Target: IS110 family transposase from Eubacteriales (the sequence may be one domain of it): MIKENFIYVGIDLHKETHTAVMIDCYNQKLGEITFPNRPADFPKLVTKVKKCNTDGKEVVYGLENAYGYGRALAVWLIDKGYLVKDVNTAISHRQAKHRGAMYRKSDSDDVEAIALATLNMLDKLPNACPNDAY
Starting design, a nanobody numbered sequentially along its chain: QVQLVETGGGLVQAGGSLRLSCATSGFDIDDRNLGWYRQAPGKERELVASIRVNGKTNYADSVKGRFTISRDNAKNTISLEMNSLKPDDTAVYYCNIVRLGYIRPRNWGQGTQVTVSS

Computed backbone of the complex, before any changes:
Amino acid sequence: MIKENFIYVGIDLHKETHTAVMIDCYNQKLGEITFPNRPADFPKLVTKVKKCNTDGKEVVYGLENAYGYGRALAVWLIDKGYLVKDVNTAISHRQAKHRGAMYRKSDSDDVEAIALATLNMLDKLPNACPNDAY
Amino acid sequence: QVQLVETGGGLVQAGGSLRLSCATSGFDIDDRNLGWYRQAPGKERELVASIRVNGKTNYADSVKGRFTISRDNAKNTISLEMNSLKPDDTAVYYCNIVRLGYIRPRNWGQGTQVTVSS
């Protein structure tokens, strides 16, 4: 896989809200957004990603816990034909440690680690299949 | 959900032309790489033309210079203009979202038959 052809969207999934960070293949932050965990608000994510994707690259969404609080978002993205990857919690914790999470005392370090994991492990991460779990 | 409906196929004499159209629904195409595939009997489905979000196109060597892919993001349609058709172009033609590299697309339409007689 040619990593330069993608932008990477890491999403930290919570009961009431989700936070997404967009990065390029050089780990440069392109933007971020927090939005409610409600289907009516999911288009806000895609709108923000389109604004950050000025070069027309393919988008990869990396979701931690796509089978829990993120299930509705994962299903919605897959139904829209987006590429959605399942980010293992152990992988995201390792990426947070490497980014120097001890220098930053905020939840944004978690979402940046998910984005970085999606970039670094693009060819190894499984596709999210939340509907198959039922 | 991604839905794709291919039209514009038919029977045509060698050297003739056809224009294929793909109506999409369930998603917007403005942020997708898109393409046309074809499948001849007993053969694997192959990508013959693609168009990226930024408008860059790519063609299989077998159709280069004869086929032209285009997109209309406002109408959610993809087109394939096929000129100088050959019997070897006979196939069922499909549109889809193009995944870069070895990732195969999933949500196929029924396709449109193109038959080129000599």
Every structure and every change in binding described here was computed by a model; none was measured.

In trial 1, the binder was modified through R32K in CDR1 and R99L and R104Y in CDR3, and its affinity for the target was predicted to rise. The starting design had no pose the model trusted, so its old contacts cannot be described. In the new model, the side chain of binder Lys32 hydrogen-bonded to the backbone of target Lys80 and lay against Gly81 and Tyr82. Leu99 and Tyr104 made no steady contact. Losing two positive charges near a lysine-bearing surface may have helped, but the three substitutions were not separated. This became the current lead.

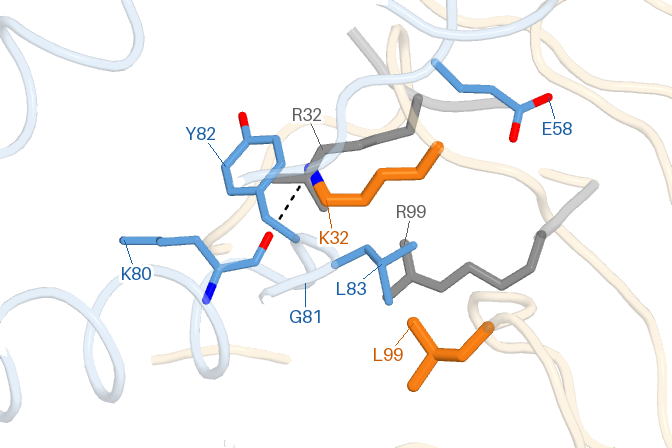
Close-up of R32K and R99L, with the old side chains gray, the new ones orange and target residues including Lys80, Gly81 and Tyr82 blue. The close-ups each come from a single predicted structure, whose polar contacts are dashed; the text goes by what most predictions agree on, which may be fewer bonds.

In trial 2, the interface with the target after D31N in CDR1 and R106L in CDR3 was predicted to be far less stable. In the lead, binder Asp31 hydrogen-bonded to target Tyr82 and packed on it, while Arg106 formed a salt bridge with Asp79. The variant gave no reliable pose. Leucine has no charge to offer Asp79, which probably contributed, though the share due to each substitution is unknown. The lead was kept.

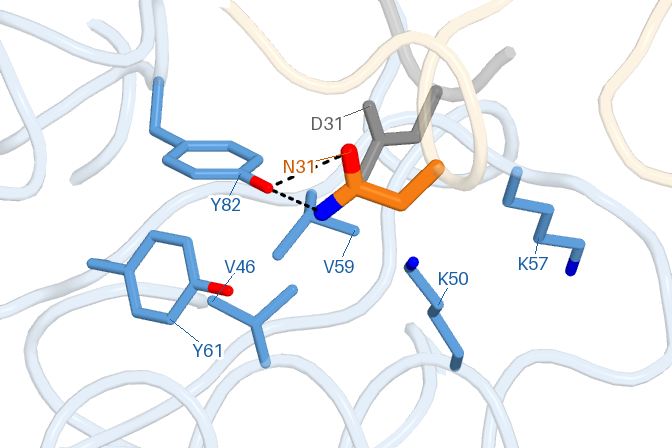
Close-up of D31N, with target residues including Lys50 and Tyr82.

In trial 3, the variant with I29V in CDR1, V53I in CDR2 and I103P in CDR3 was predicted to be a much weaker binder than the current lead. Ile29 had no steady contact to lose. Val53 had packed on target Glu58 and Ile103 on Asn127, but the model no longer placed the binder with confidence. Two of the swaps kept a similar hydrophobic side chain, so the rigid proline may have been the more disruptive change; the trial did not isolate it. The lead stood.

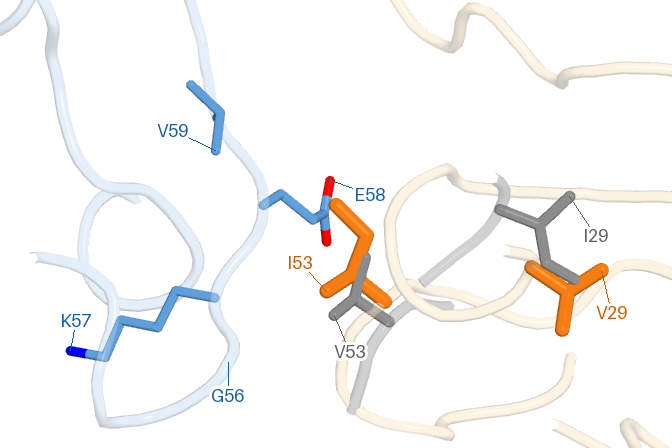
Close-up of V53I and I29V, laid onto the earlier design's pose, with target residues Gly56, Lys57, Glu58 and Val59.

Trial 4, affinity annotation (F27Q in CDR1, I103S in CDR3): a large predicted decline from the current lead. Phe27 had packed on target Lys80, and Ile103 on Asn127. Both substitutions put a polar side chain where a hydrophobic one had been, which plausibly weakened the packing at both ends of the interface. No dependable pose remained to show it, and the lead did not change.

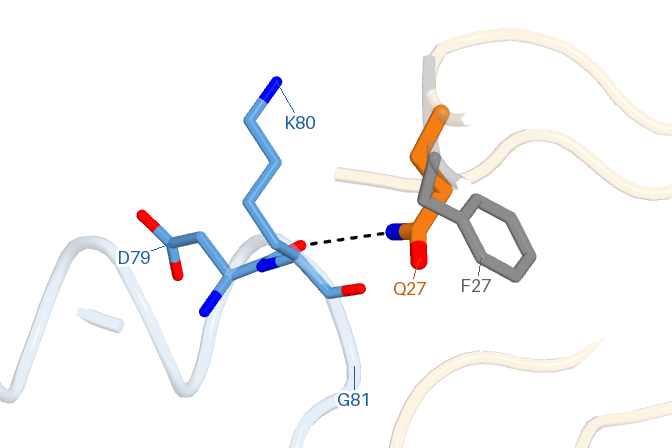
Close-up of F27Q, with target residues Asp79, Lys80 and Gly81.

In trial 5, the binder was modified through D31S, K32R and N33K, all in CDR1, and its affinity for the target was predicted to fall sharply. The lead had Asp31 bonded to target Tyr82, Lys32 bonded to the backbone of Lys80, and Asn33 hydrogen-bonded to Glu58. The variant's pose was too uncertain to read. Serine lacks the charge of aspartate, a possible cause; a lysine near Glu58 should not have been unfavorable by charge alone. The lead was retained.

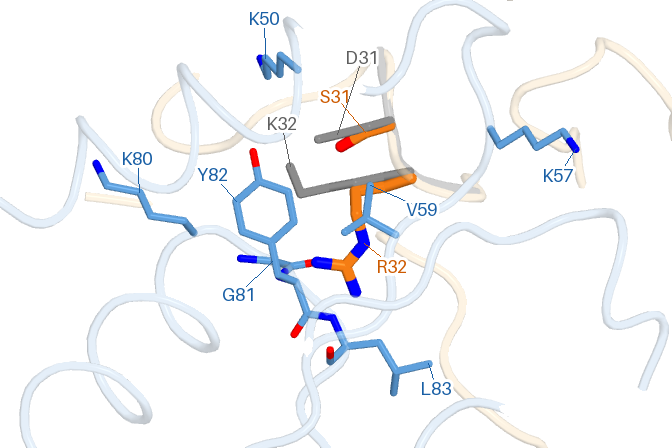
Close-up of K32R and D31S, laid onto the earlier design's pose, with target residues including Lys50, Lys80 and Tyr82.

In trial 6, the interface after V53R, a single substitution in CDR2, was predicted to be far less stable. Val53 had packed on target Glu58. Arginine could in principle have attracted that acid, yet the model found no convincing pose. The likeliest reading is that this spot suits a compact hydrophobic side chain better than a long charged one. Because nothing else changed, the loss belongs to V53R, and the lead remained.

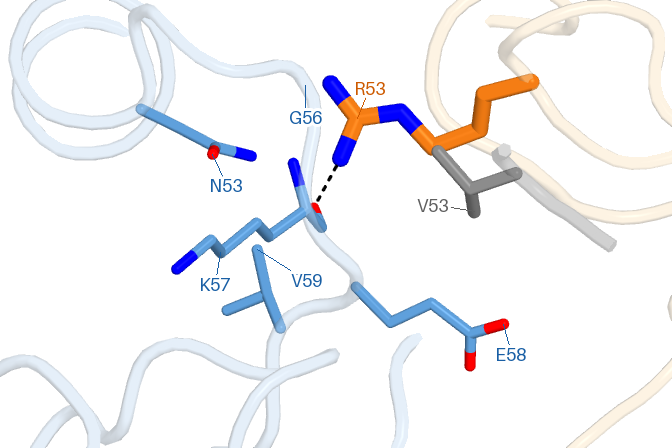
Close-up of V53R, with target residues including Gly56, Lys57 and Glu58.

In trial 7, the variant with D28I in CDR1 and N107G in CDR3 was predicted to be a stronger binder than the current lead. This came despite the loss of the salt bridge between binder Asp28 and target Lys50; Ile28 only grazed Val46 and Tyr82. Asn107 had touched Asp79 lightly, and Gly107 made no steady contact. Elsewhere, Val2 now packed on Lys80, Leu99 on Leu83 and Tyr102 on Asn127, while Gly26 lost its backbone hydrogen bond to Lys80 and Leu100 its packing on Met1 and Leu83. These mixed changes do not clearly explain the gain. The variant became the lead.

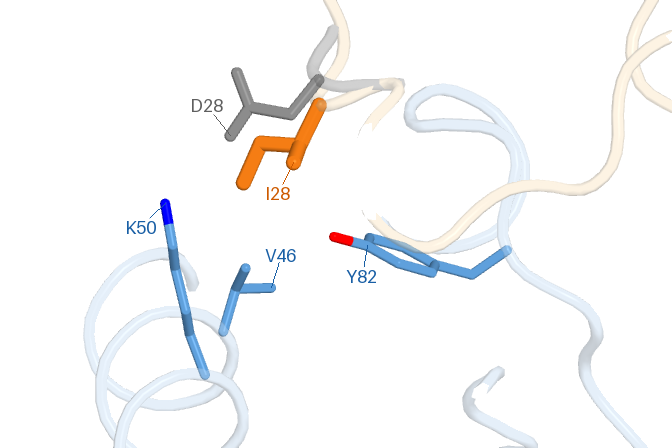
Close-up of D28I, with target residues Val46, Lys50 and Tyr82.

Trial 8, affinity annotation (G26L, D30S and D31G, all in CDR1): a large predicted decline from the current lead. Gly26 had been in slight contact with target Lys80 and Asp30 with Lys50, while Asp31 held its hydrogen bond to Tyr82. The model lost confidence in the pose. Removing two negative charges from a loop near Lys50 was probably unfavorable, though G26L may also have contributed. The lead was unchanged.

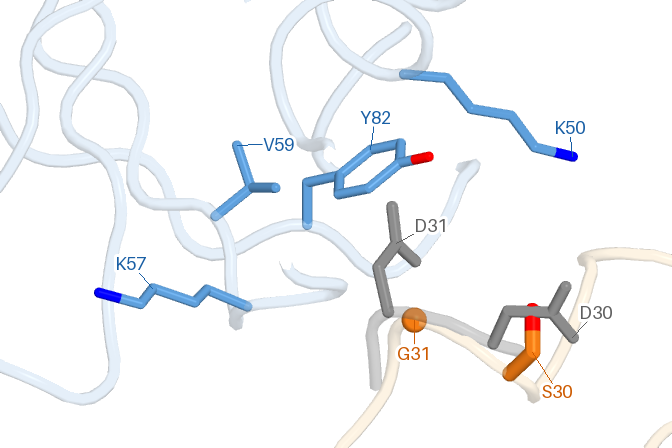
Close-up of D31G and D30S, laid onto the earlier design's pose, with target residues including Lys50 and Tyr82.

In trial 9, the binder was modified through F27K in CDR1 and Y102S in CDR3, and its affinity for the target was predicted to drop steeply. Phe27 had packed on target Lys80, and Tyr102 on Asn127. With lysine at 27, two like charges would meet, a plausible reason for the loss, although Y102S also removed an aromatic ring. No trustworthy pose was left, and the lead stayed in place.

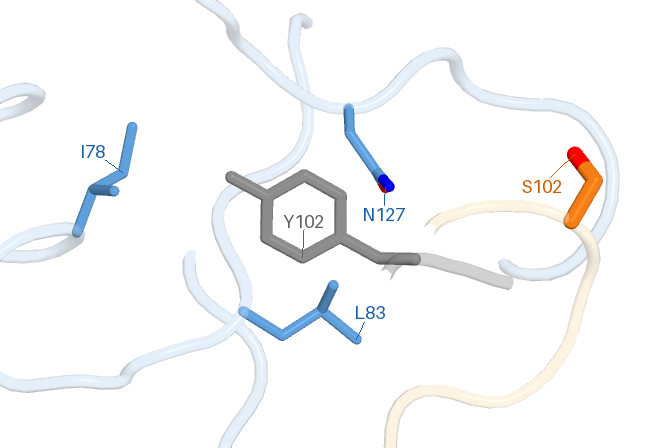
Close-up of Y102S, laid onto the earlier design's pose, with target residues Ile78, Leu83 and Asn127.

In trial 10, the interface after G26K in CDR1 and L99I in CDR3 was predicted to be far less stable. Gly26 had lain close to target Lys80, and Leu99 had packed on Leu83. Isoleucine is about as hydrophobic as leucine, so the new positive charge near Lys80 is the simpler suspect, but the pair was not split. The pose was again unresolved, and the lead carried on.

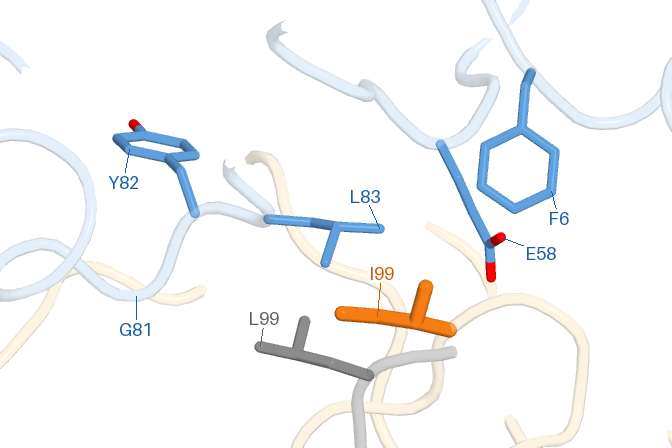
Close-up of L99I, with target residues including Phe6, Glu58 and Leu83.

In trial 11, the variant with I28D and N33Y, both in CDR1, was predicted to be a stronger binder than the current lead. Asp28 regained the salt bridge with target Lys50. Tyr33 gave up asparagine's hydrogen bond to Glu58 but still packed on it. Arg52 now packed on Asn5 and Glu58, and Val53 on Gly56, while Leu99 lost Leu83. The restored charge pair and the larger aromatic surface may both have helped. This variant became the lead.

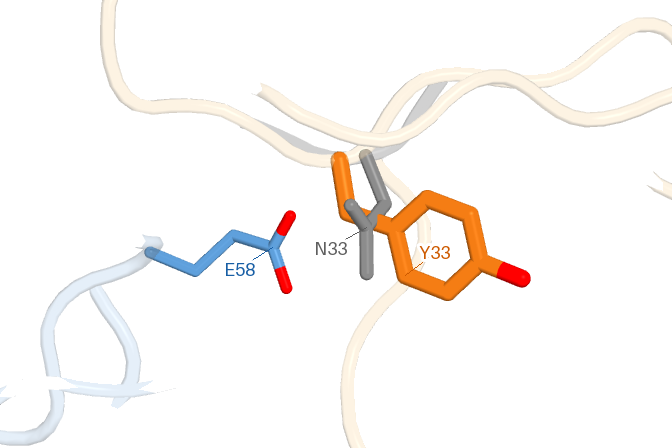
Close-up of N33Y, with target residue Glu58.

Trial 12, affinity annotation (D31R in CDR1, R52Q in CDR2): a large predicted decline from the current lead. Asp31 had bonded to target Tyr82, and Arg52 had formed a salt bridge with Glu58 while packing on it and Asn5. Glutamine is uncharged and cannot replace that salt bridge, and D31R reversed the charge near Lys50; either could have done the harm. The model offered no firm pose, and the lead was kept.

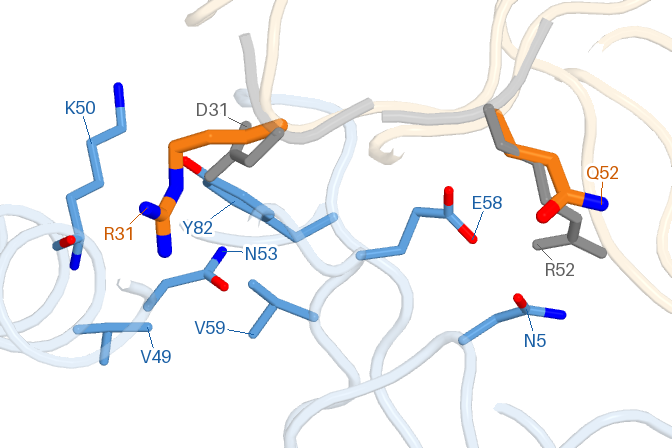
Close-up of D31R and R52Q, laid onto the earlier design's pose, with target residues including Asn5, Lys50, Glu58 and Tyr82.

In trial 13, the binder was modified through R52E in CDR2 and Y104R and R106G in CDR3, and its affinity for the target was predicted to fall far. Here the contacts could be read. Glu52 lost the salt bridge with target Glu58, and Gly106 the one with Asp79. Tyr104 had bonded to the backbone of Ile78 and packed on Ile78 and Gly81; Arg104 merely brushed Gly81. Val53's backbone hydrogen bond to Glu58 and Leu100's packing on Met1 also went. Two lost charge pairs probably mattered, but no single substitution can be blamed. The lead held.

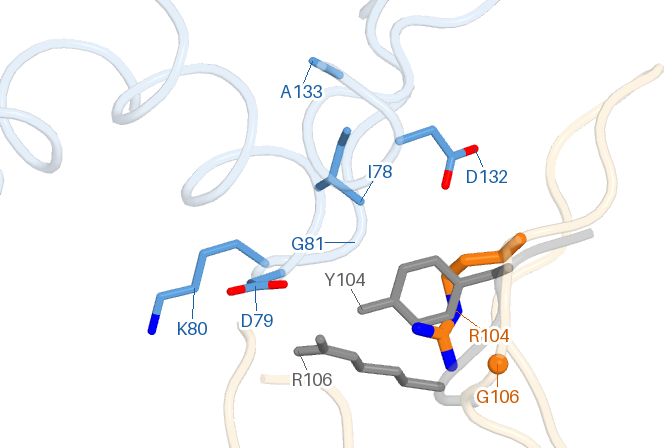
Close-up of Y104R and R106G, with target residues including Ile78, Asp79 and Gly81.

In trial 14, the interface after K32G in CDR1 and L99N in CDR3 was predicted to be far less stable. Lys32 had bonded to the backbone of target Lys80 and packed on Gly81 and Tyr82; Leu99 had only light contact with Gly81 and Leu83. Glycine has no side chain to make Lys32's contacts, a likely part of the loss. The variant's pose was not credible enough to say more, and the lead was unaffected.

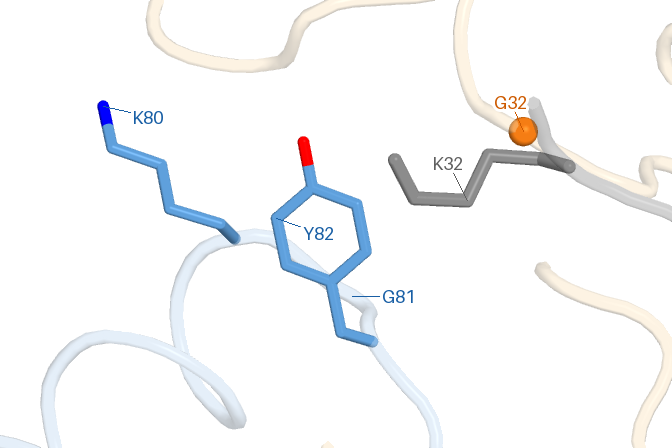
Close-up of K32G, with target residues Lys80, Gly81 and Tyr82.

In trial 15, the variant with G101S, a lone substitution in CDR3, was predicted to be a stronger binder than the current lead. Neither glycine nor serine made steady contact with the target, but the whole pose shifted. Gln1 gained packing on Asp79, Leu99 on Phe6, and Asn54 a backbone-to-backbone hydrogen bond with Gly56. Leu100 lost Met1 and Phe6, and Tyr102 lost Asn127. The gain belongs to G101S, but its contacts do not show why. The variant became the lead.

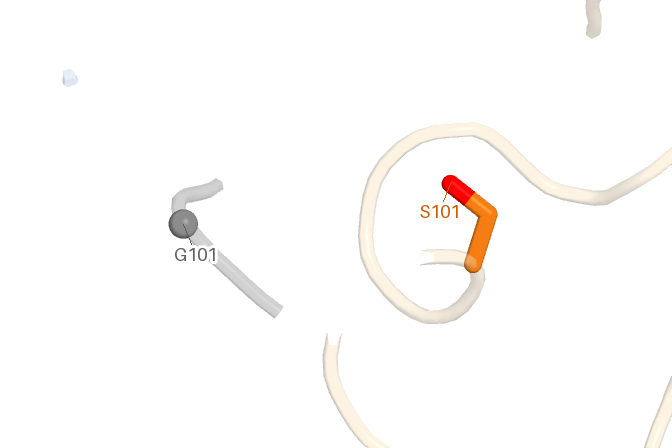
Close-up of G101S, with the old binder laid onto the new pose and no target residue near enough to be drawn.

Trial 16, affinity annotation (F27H in CDR1, N54V in CDR2, L100K in CDR3): a large predicted decline from the current lead. His27 still packed on target Lys80 and even bonded to its backbone. Val54 packed on Gly56 but lost the backbone hydrogen bond there, and Lys100 lost leucine's packing on Gly81 and Leu83. Gln1 and Val2 also let go of Asp79, and Val53 of Lys57. Placing a charge where leucine had met a hydrophobic neighbor was plausibly costly. The lead remained.

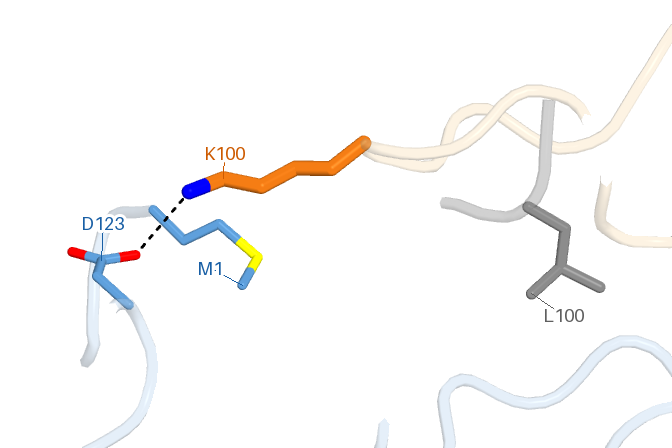
Close-up of L100K, with the old binder laid onto the new pose and target residues Met1 and Asp123.

In trial 17, the binder was modified through I97P and P105L, both in CDR3, and its affinity for the target was predicted to fall heavily. Pro97 lost isoleucine's packing on target Gly81. Leu105 gained packing on Ile78, Asp79 and Asp132, where proline had only skimmed Tyr134. The pose shifted: Asp31 gained a salt bridge with Lys50, Lys32 a hydrogen bond to Tyr82 and Leu99 packing on Gly81, but Gln1 and Val2 lost Asp79, and Tyr33 lost Glu58. Hydrophobic contact gained at 105 evidently did not compensate in the model. The lead was not replaced.

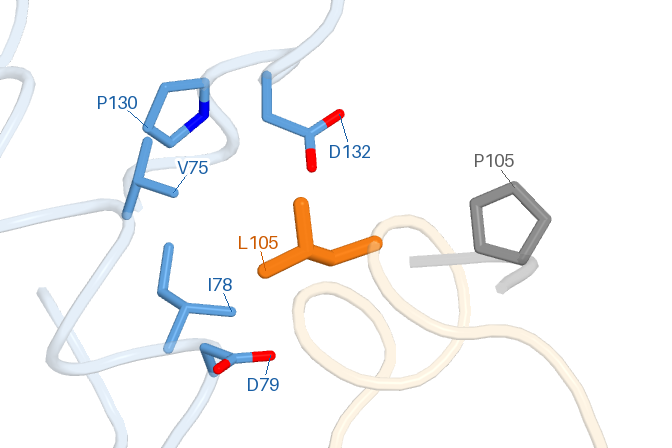
Close-up of P105L, with the old binder laid onto the new pose and target residues including Ile78, Asp79 and Asp132.

The best design overall was therefore the one from trial 15, predicted to bind far better than the start. It differs from the start by R32K, N33Y, R99L, G101S, R104Y and N107G: QVQLVETGGGLVQAGGSLRLSCATSGFDIDDKYLGWYRQAPGKERELVASIRVNGKTNYADSVKGRFTISRDNAKNTISLEMNSLKPDDTAVYYCNIVLLSYIYPRGWGQGTQVTVSS

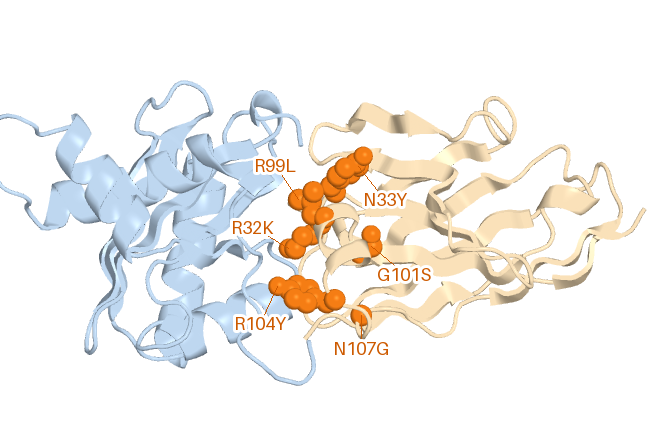
The whole final complex, with the target pale blue, the binder pale orange and the side chains that differ from the start shown as orange spheres.

The predictions favor a binder that matches this target's charges and covers its small hydrophobic patches. In CDR1, acids at 28, 30 and 31 suit the area around target Lys50 and Tyr82. Every replacement tried at 31 accompanied a large predicted loss, always alongside other substitutions; position 28 is less strict, since isoleucine there was part of one improvement. Phe27 packs on Lys80, Lys32 reaches that residue's backbone, and Tyr33 covers Glu58.

In CDR2, Arg52 pairs with Glu58, and position 53 wants a compact hydrophobic residue; arginine there failed on its own. In CDR3, leucines at 99 and 100 pack around Leu83, Tyr104 lies against Ile78 and Tyr134, and Arg106 serves the stretch near Ala133. Ile97 and Ile103 add hydrophobic contact.

What to avoid, with less certainty because most substitutions were tested together, is extra positive charge near Lys50 and Lys80, an acid facing Glu58, polar or charged replacements for the packing residues, and proline at 97 or 103. G101S is a reminder that a residue without steady contact can still matter in the model.